# Designing a minibinder against NrdI

The target is NrdI, the class Ib ribonucleoside-diphosphate reductase assembly flavoprotein from Shouchella clausii.

Target sequence: MWKDWREFSILIYYYSKTGNVKSFVGKLSGSHEIYSIQDDPPPISPFVLITHTTGIGAVPGAVQKFLAKYGHLLKAVAVSGNRIWGRNYGKAGDIISEQFSVPLIHKFELRGMPSDVKKFESEVSKFE

Starting binder, 94 residues: SERIRRYRKLIREIKRLYRIIQNSEDDSPEYDRALDEMSDAFQEYIDYLGSSHPRLRSRSDELIEMADAVNFSDDNSEEAFDEIIELLEEILDD

Computed backbone of the complex, before any changes:
């Protein structure tokens, strides 16, 4: 066997409604496999979720359905939101974190800045 | 009407809060308080739309989508914000 489980990177699954999260994941420089919860096969191993959030803080329905089936493999969550919503900014990430007992490792605005990419990659490296 | 007067006052408050946000240091207490107050004001308007008339529900979604797209660090954030204000005023004129 050419592959050792200790060398297997944690998967990244994302949900992008408006393209912001898709843009963010396109900036990642790591070797992680990145999948769309809508367009790609579901996870068969542990993953980190990056999701779009709405201003009212609700967990998107597509994400809720996905996590109902695969949340037992979830290891961490990060969210894209907008600070215009004040205390409700990225609240869906807090809901997911509490529901699945996993860390909310980063909140970023819209498509994210270079510092958001650095922070996310730093946090994800903890799961390798 | 009393309702129109109330929501015009709310729109003026949202405009005032936008100015505070633009003139405050990022992540300062003043900045954070203004964002919280703006969020509360948007939520009040969204609640009004959702509970008032069924045809106004699409306007609530439109408001949420437009507000979600505002980037305060973007050079054109004032234009995006003015479009939101225009939407809020247009709704009241109905």
């Amino acid at each position: 066997m050419w592959k050792d489980w200790r060398e297997f990177s944690i998967l990244i699954y994302y949900y992008s409604k408006t393209g912001n999260v898709k843009s963010f994941v396109g900036k990642l420089s790591g070797s992680h496999e990145i999948y769309s919860i809508q367009d790609d096969p579901p996870p068969i191993s542990p993953f980190v979720l990056i999701t779009h959030t709405t201003g009212i803080g609700a967990v998107p329905g597509a994400v809720q359905k996905f996590l109902a089936k695969y949340g037992h493999l979830l290891k961490a969550v990060a969210v894209s939101g907008n600070r215009i919503w004040g205390r409700n900014y990225g609240k869906a990430g807090d809901i997911i974190s509490e529901q699945f007992s996993v860390p909310l490792i980063h909140k970023f605005e819209l498509r994210g800045m270079p510092s958001d990419v650095k922070k996310f990659e730093s946090e994800v490296s903890k799961f390798e | 009407s009393e309702r129109i007067r109330r929501y015009r006052k709310l729109i003026r408050e949202i405009k005032r809060l936008y100015r505070i946000i633009q003139n405050s240091e990022d992540d300062s207490p003043e900045y954070d308080r203004a964002l919280d107050e703006m969020s509360d004001a948007f939520q009040e308007y969204i609640d009004y739309l959702g509970s008032s008339h069924p045809r106004l529900r699409s306007r609530s979604d439109e408001l949420i989508e437009m507000a979600d797209a505002v980037n305060f660090s973007d050079d054109n954030s004032e234009e995006a914000f003015d479009e939101i204000i225009e939407l809020l005023e247009e709704i009241l004129d109905d």

All structures and outcomes here come from computational prediction, and real binding may differ.

## Trial 1: D40->T/F42->Y/F72->Y

On the binder's second helix, D40 forms a salt bridge with target R87 and F42 lies against target I84 and W85; the binder's loop residue F72 also touches I84. Predicted binding is greatly reduced. The binder shifts, with Y42 hydrogen bonding to the I84 backbone and Y72 moving to target K17, T18 and H52. Threonine cannot keep the salt bridge, and other links to target R83 and R87 go too, so lost anchoring probably contributes.

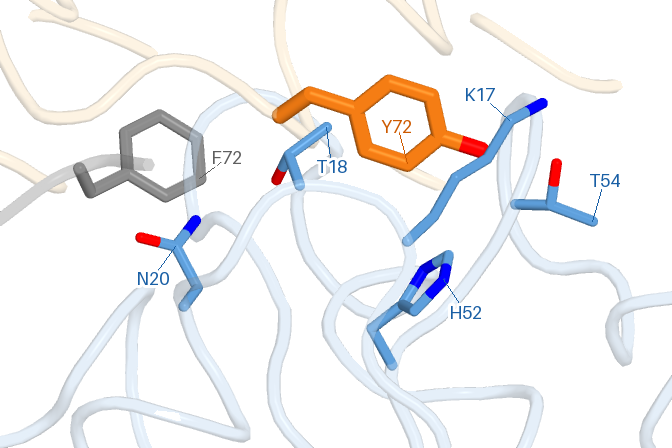
F72->Y near target K17, T18, N20 and H52, with the old binder overlaid on the new pose (old side chain gray, new orange, target blue). Here and below, any dashes link polar atoms that lie close in one sampled model; some don't hold up in repeat predictions, and the text doesn't count them.

## Trial 2: D26->Y/M38->F

Binder D26 sits in a loop without a steady partner, while M38, on helix 2, touches target I84. Predicted binding is essentially unchanged, and the starting design stays. F38 keeps the I84 contact and Y26 hydrogen bonds to target E109. Gains elsewhere may be offset by losses, including binder D36's hold on target R87.

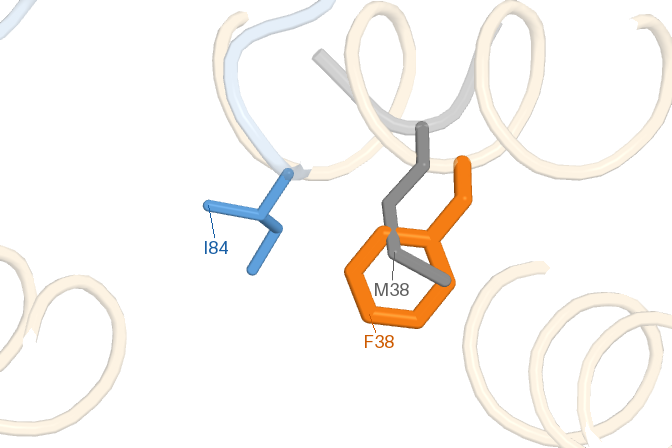
M38->F beside target I84.

## Trial 3: I64->F/A67->L/D68->G

These helix 3 residues all touch target W85. A67 also meets target I84 and N82, and D68 hydrogen bonds to target G55, N82 and W85. The mutations are predicted to destabilize the complex severely, leaving no reliable binding mode. Glycine removes a well-connected polar side chain and favors helices poorly, while the larger neighbors may crowd W85.

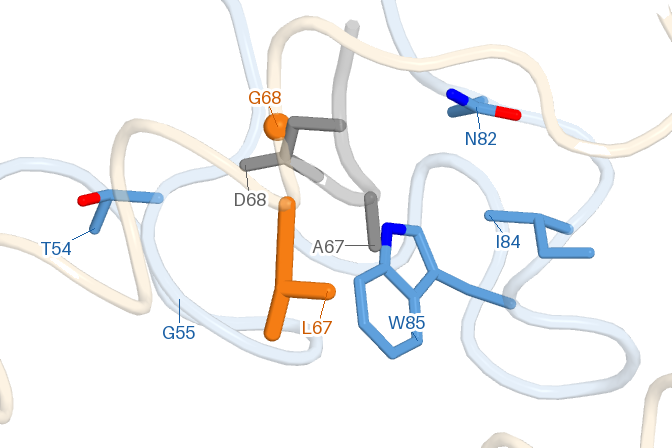
D68->G and A67->L with target G55, N82, I84 and W85.

## Trial 4: F42->G/D68->W

Binder F42 covers target I84 and W85 from helix 2, and D68 hydrogen bonds to W85 from helix 3. Predicted binding falls sharply, and the binder cannot be placed with confidence. Plausibly, glycine strips away one wall of the W85 pocket while tryptophan overfills the other side.

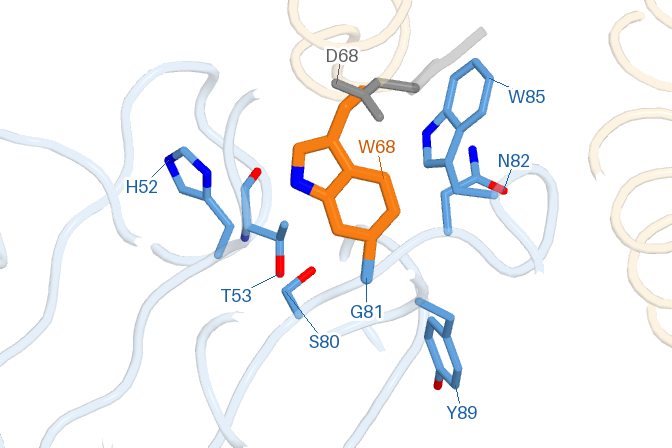
D68->W among target H52, T53, N82, W85 and Y89.

## Trial 5: H53->D/D68->N/L88->M

Binder H53, in a loop, and L88, on helix 4, have no lasting target contacts; D68 links target G55, N82 and W85. This combination is predicted to weaken binding. N68 keeps the G55 and W85 hydrogen bonds, but the pose moves, the N82 bond disappears and binder D36 leaves target R87. The cause could be the amide or an indirect effect of the other mutations on the fold.

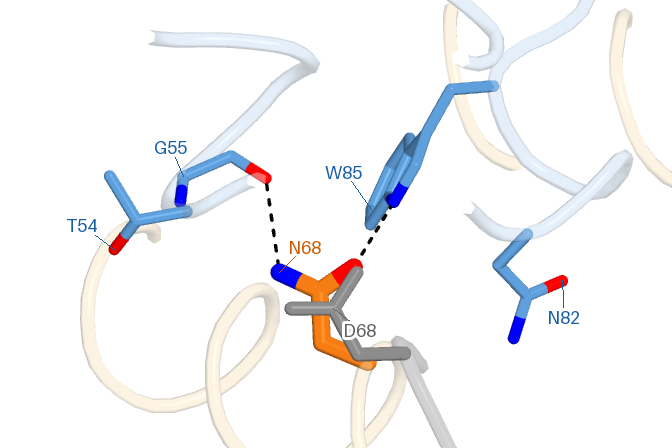
D68->N with target T54, G55, N82 and W85.

## Trial 6: L35->W/D40->Y/N71->W

Binder L35 rests against target R83, D40 pairs with target R87, and the loop residue N71 touches target L110. Predicted binding is drastically reduced, with no trustworthy arrangement of the two proteins. Tyrosine gives up the charge that complements R87, and so much aromatic bulk may be hard to accommodate.

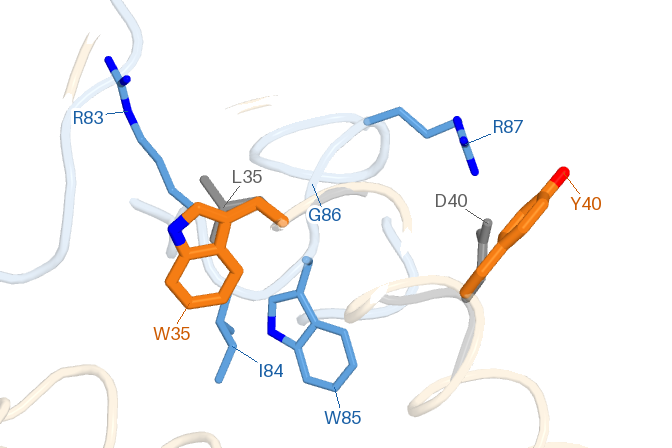
L35->W and D40->Y, overlaid on the earlier pose, beside target R83 to R87.

## Trial 7: S39->T/A67->R/N71->Y

On helix 2, binder S39 hydrogen bonds to the backbone of target W85. A67 nestles against target I84 and W85, and N71 meets target L110. The variant is predicted to weaken binding greatly, and its position becomes uncertain. A long, charged arginine seems ill suited to the nonpolar spot at 67, though the other mutations could also interfere.

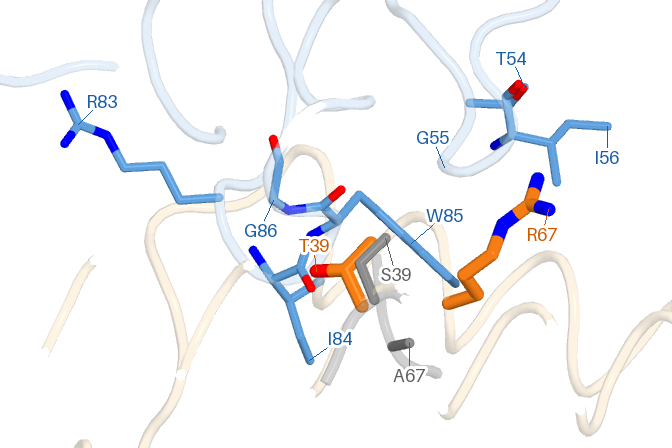
S39->T and A67->R, overlaid on the earlier pose, near target G55, I84 and W85.

## Trial 8: M38->R/F42->L

Binder M38 and F42, a helical turn apart, both contact target I84, and F42 also reaches W85. The pair is predicted to destabilize the complex strongly, and no convincing pose emerges. Arginine puts charge against a hydrophobic side chain, near the target's own positive R83, and leucine probably covers W85 less well.

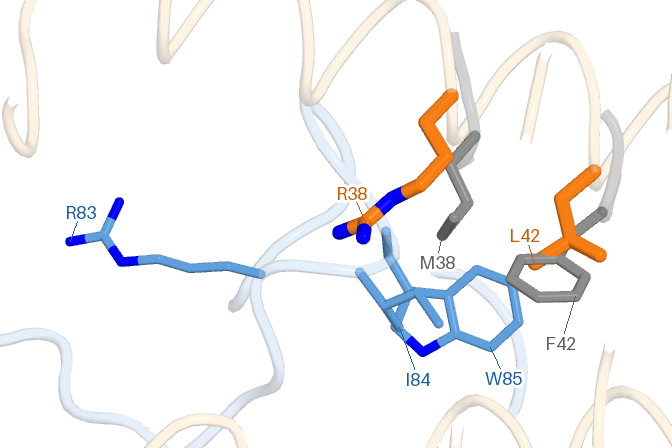
F42->L and M38->R with target R83, I84 and W85.

## Trial 9: I64->F/N71->F/F72->Y

Binder I64, N71 and F72 touch target W85, L110 and I84, respectively. Predicted binding is much reduced. The interface rearranges: F64 moves to target G55, F71 takes over I84 and W85, and Y72 hydrogen bonds to target T18, N20, G55 and W85. These new contacts do not explain the decline, although Y72 leaves I84 here just as in trial 1.

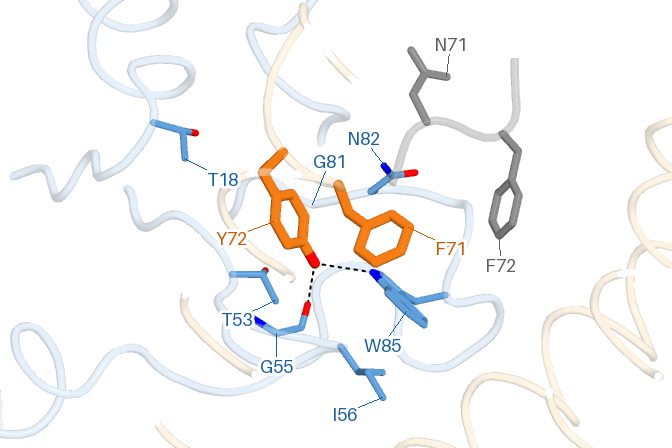
F72->Y and N71->F near target T18, G55, N82 and W85, with the old binder overlaid on the new pose.

## Trial 10: A67->G/D68->Q

Binder A67 lies against target I84 and W85, next to D68 and its hydrogen bonds to target G55, N82 and W85. Predicted binding drops steeply, and the docking is unresolved. Glycine removes a nonpolar contact and may loosen helix 3, while glutamine may be too long for the same polar network.

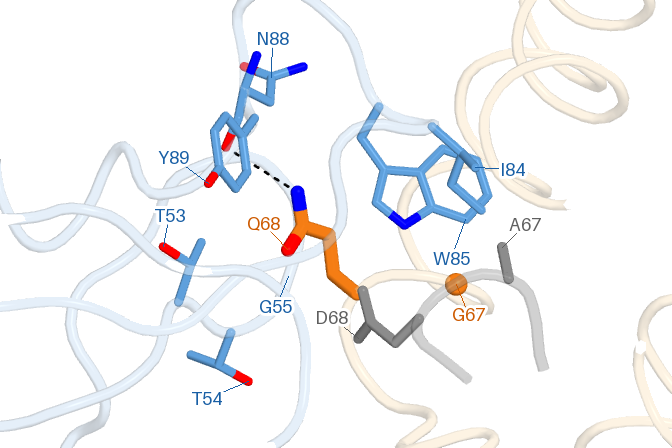
D68->Q and A67->G with target G55, I84, W85 and N88.

## Trial 11: M38->F/I64->V/A67->V

Binder M38 touches target I84, I64 touches W85, and A67 touches both. Predicted binding is improved, making this the best design so far. F38 and V67 keep those nonpolar contacts, and V64 now also meets target G55 and I56. Binder S39 gains a hydrogen bond to target N88 and E65 a salt bridge to target K17, while D27 loses target R83. Modest hydrophobic reshaping seems to seat helix 3 better, but no mutation can take sole credit.

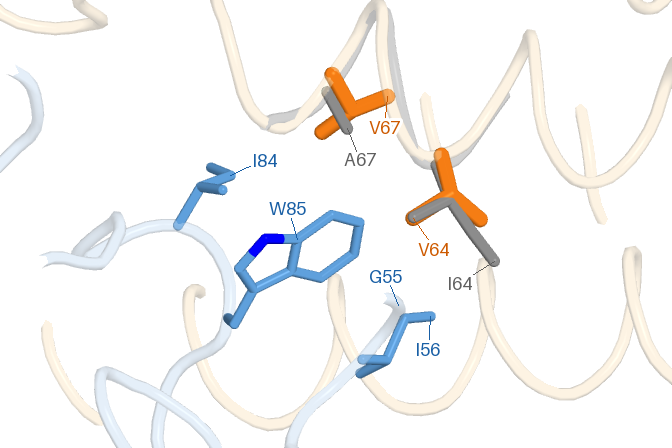
A67->V and I64->V with target G55, I56, I84 and W85.

## Trial 12: I46->Q/V64->Y/A69->I

In this new background, binder I46 on helix 2 has no steady partner, V64 fits against target G55, I56 and W85, and A69 grazes target N82 and L110. The changes are predicted to weaken binding substantially. Y64 sits against target T54 and G55, Q46 only brushes I56, and I69 finds no lasting contact. The pose shifts and binder D68 loses its N82 and W85 hydrogen bonds, suggesting that the large ring displaces helix 3.

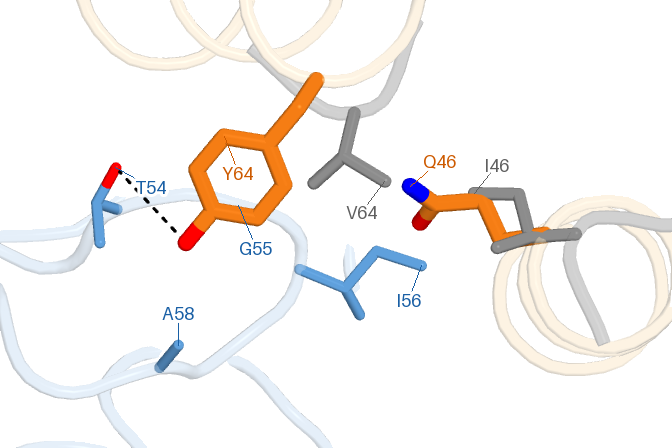
V64->Y and I46->Q near target T54, G55, I56 and A58, with the old binder overlaid on the new pose.

## Trial 13: L35->S/D68->N

Binder L35 now touches target R83 and I84, and D68 hydrogen bonds to target N82 and W85. The pair is predicted to stabilize the complex and becomes the best design so far. N68 adds a hydrogen bond to the target G55 backbone, as does binder E65, which gives up K17. The smaller S35 retains I84, perhaps making room as binder I21 reaches I84 and F38 reaches W85. Asparagine can both donate and accept hydrogen bonds, but it also featured in the decline in trial 5, so any benefit probably depends on its surroundings.

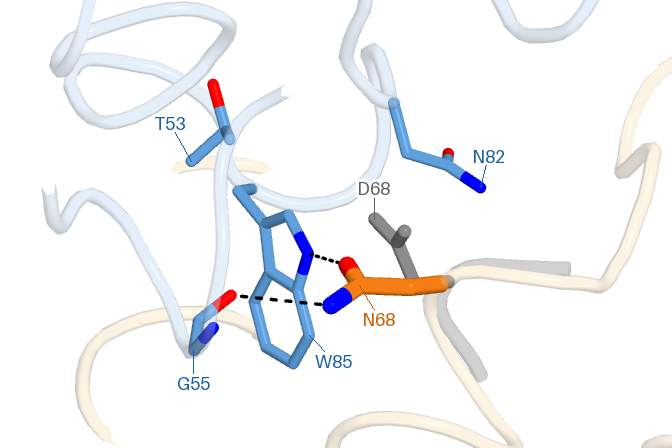
D68->N with target T53, G55, N82 and W85.

## Trial 14: D26->Y/D36->N/V70->I

Binder D26 skims target R83, D36 on helix 2 hydrogen bonds to the target R87 backbone, and V70 in a loop makes a backbone hydrogen bond to target N82. Predicted binding is about the same, so the trial 13 design stays. N36 and I70 preserve these bonds, which evidently need neither original side chain. Y26 settles against R83, while binder S35 loses target I84.

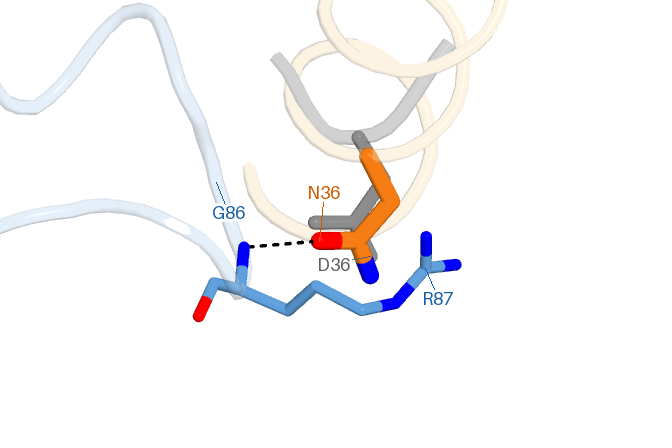
D36->N beside target G86 and R87.

## Trial 15: D26->Y/F42->M/F72->L

Binder D26 lightly contacts target R83, F42 lies against target W85, and F72 against target N82 and I84. Predicted binding is reduced. Y26 hydrogen bonds to target R83 and E109, and M42 still touches W85, but L72 has no steady partner. Since Y26 is tolerated in other trials, losing one or both phenylalanine rings is the likelier cause.

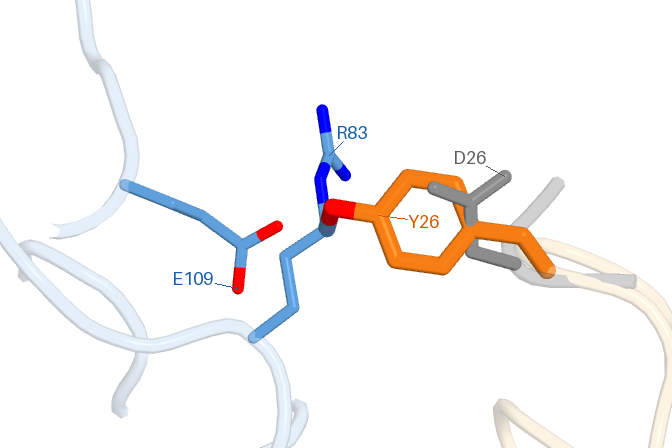
D26->Y with target R83 and E109.

## Trial 16: D26->Y/S73->R

Both are binder loop positions: D26 at the fringe of target R83, and S73 without a persistent contact. Predicted binding is effectively unchanged, and neither mutation is kept. Y26 lies along target R83 and hydrogen bonds to E109, binder D27 and D32 form salt bridges with R83, and R73 remains unengaged. Such peripheral contacts may gain little because water competes for them.

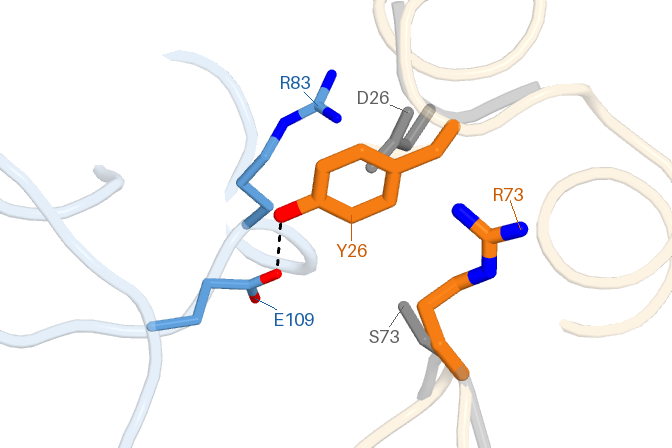
D26->Y and S73->R with target R83 and E109.

## Trial 17: F42->L/V64->S/N71->W

Binder F42 touches target W85, V64 touches target G55 and I56, and N71 touches target L110. The mutations are predicted to weaken binding severely, leaving no dependable pose. Leucine and serine probably thin the hydrophobic contact around W85 and I56, and tryptophan may be too bulky at 71.

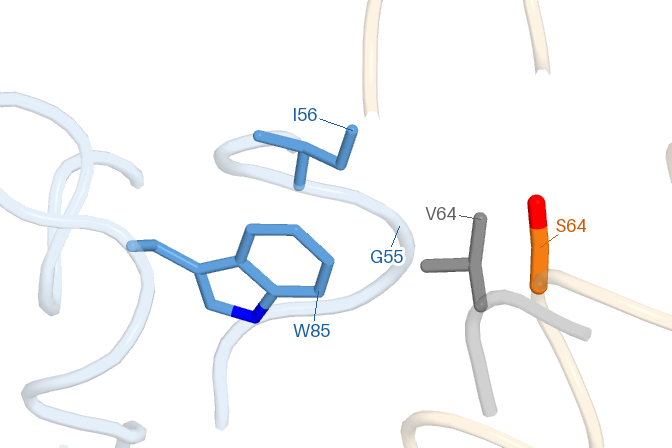
V64->S, overlaid on the earlier pose, near target G55, I56 and W85.

## What the target favors

The best design overall comes from trial 13 and carries L35->S/M38->F/I64->V/A67->V/D68->N. Its interface is confidently modelled, and its predicted binding is greatly improved over the start.

Final sequence: SERIRRYRKLIREIKRLYRIIQNSEDDSPEYDRASDEFSDAFQEYIDYLGSSHPRLRSRSDELVEMVNAVNFSDDNSEEAFDEIIELLEEILDD

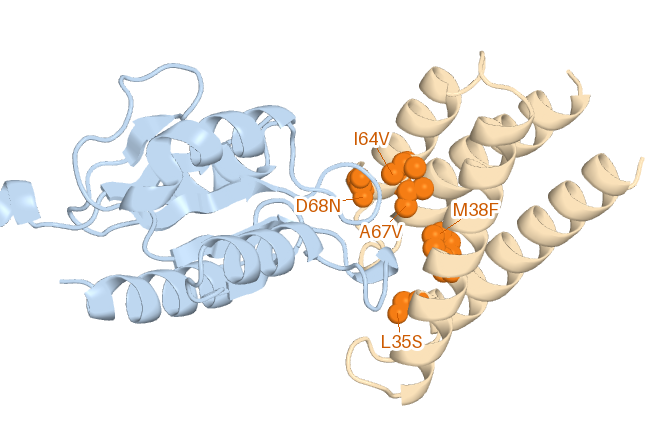
The final complex, with the target pale blue, the binder pale orange and side chains that differ from the start as orange spheres.

The predictions favor a hydrophobic cradle for target I84 and W85, built from binder F38, F42, V67 and F72 and extended by V64 against target G55 and I56. Around it they favor short polar side chains on the binder: S39 for target W85 and N88, and asparagine at 68 for target G55, N82 and W85, in company with S35. Binder D40 supplies a negative charge for target R87, while position 36 accepts aspartate or asparagine. Backbone hydrogen bonds from binder V67 and V70 secure target N82.

Because every trial combines mutations, the cautions are inferences. The predictions disfavor replacing binder F42, F72 or D40, placing aromatics at 64 or 71, putting arginine at 38 or 67, and using glycine or a long side chain at 67 or 68. Extra contacts from binder position 26 to target R83 and E109 bring no clear predicted gain.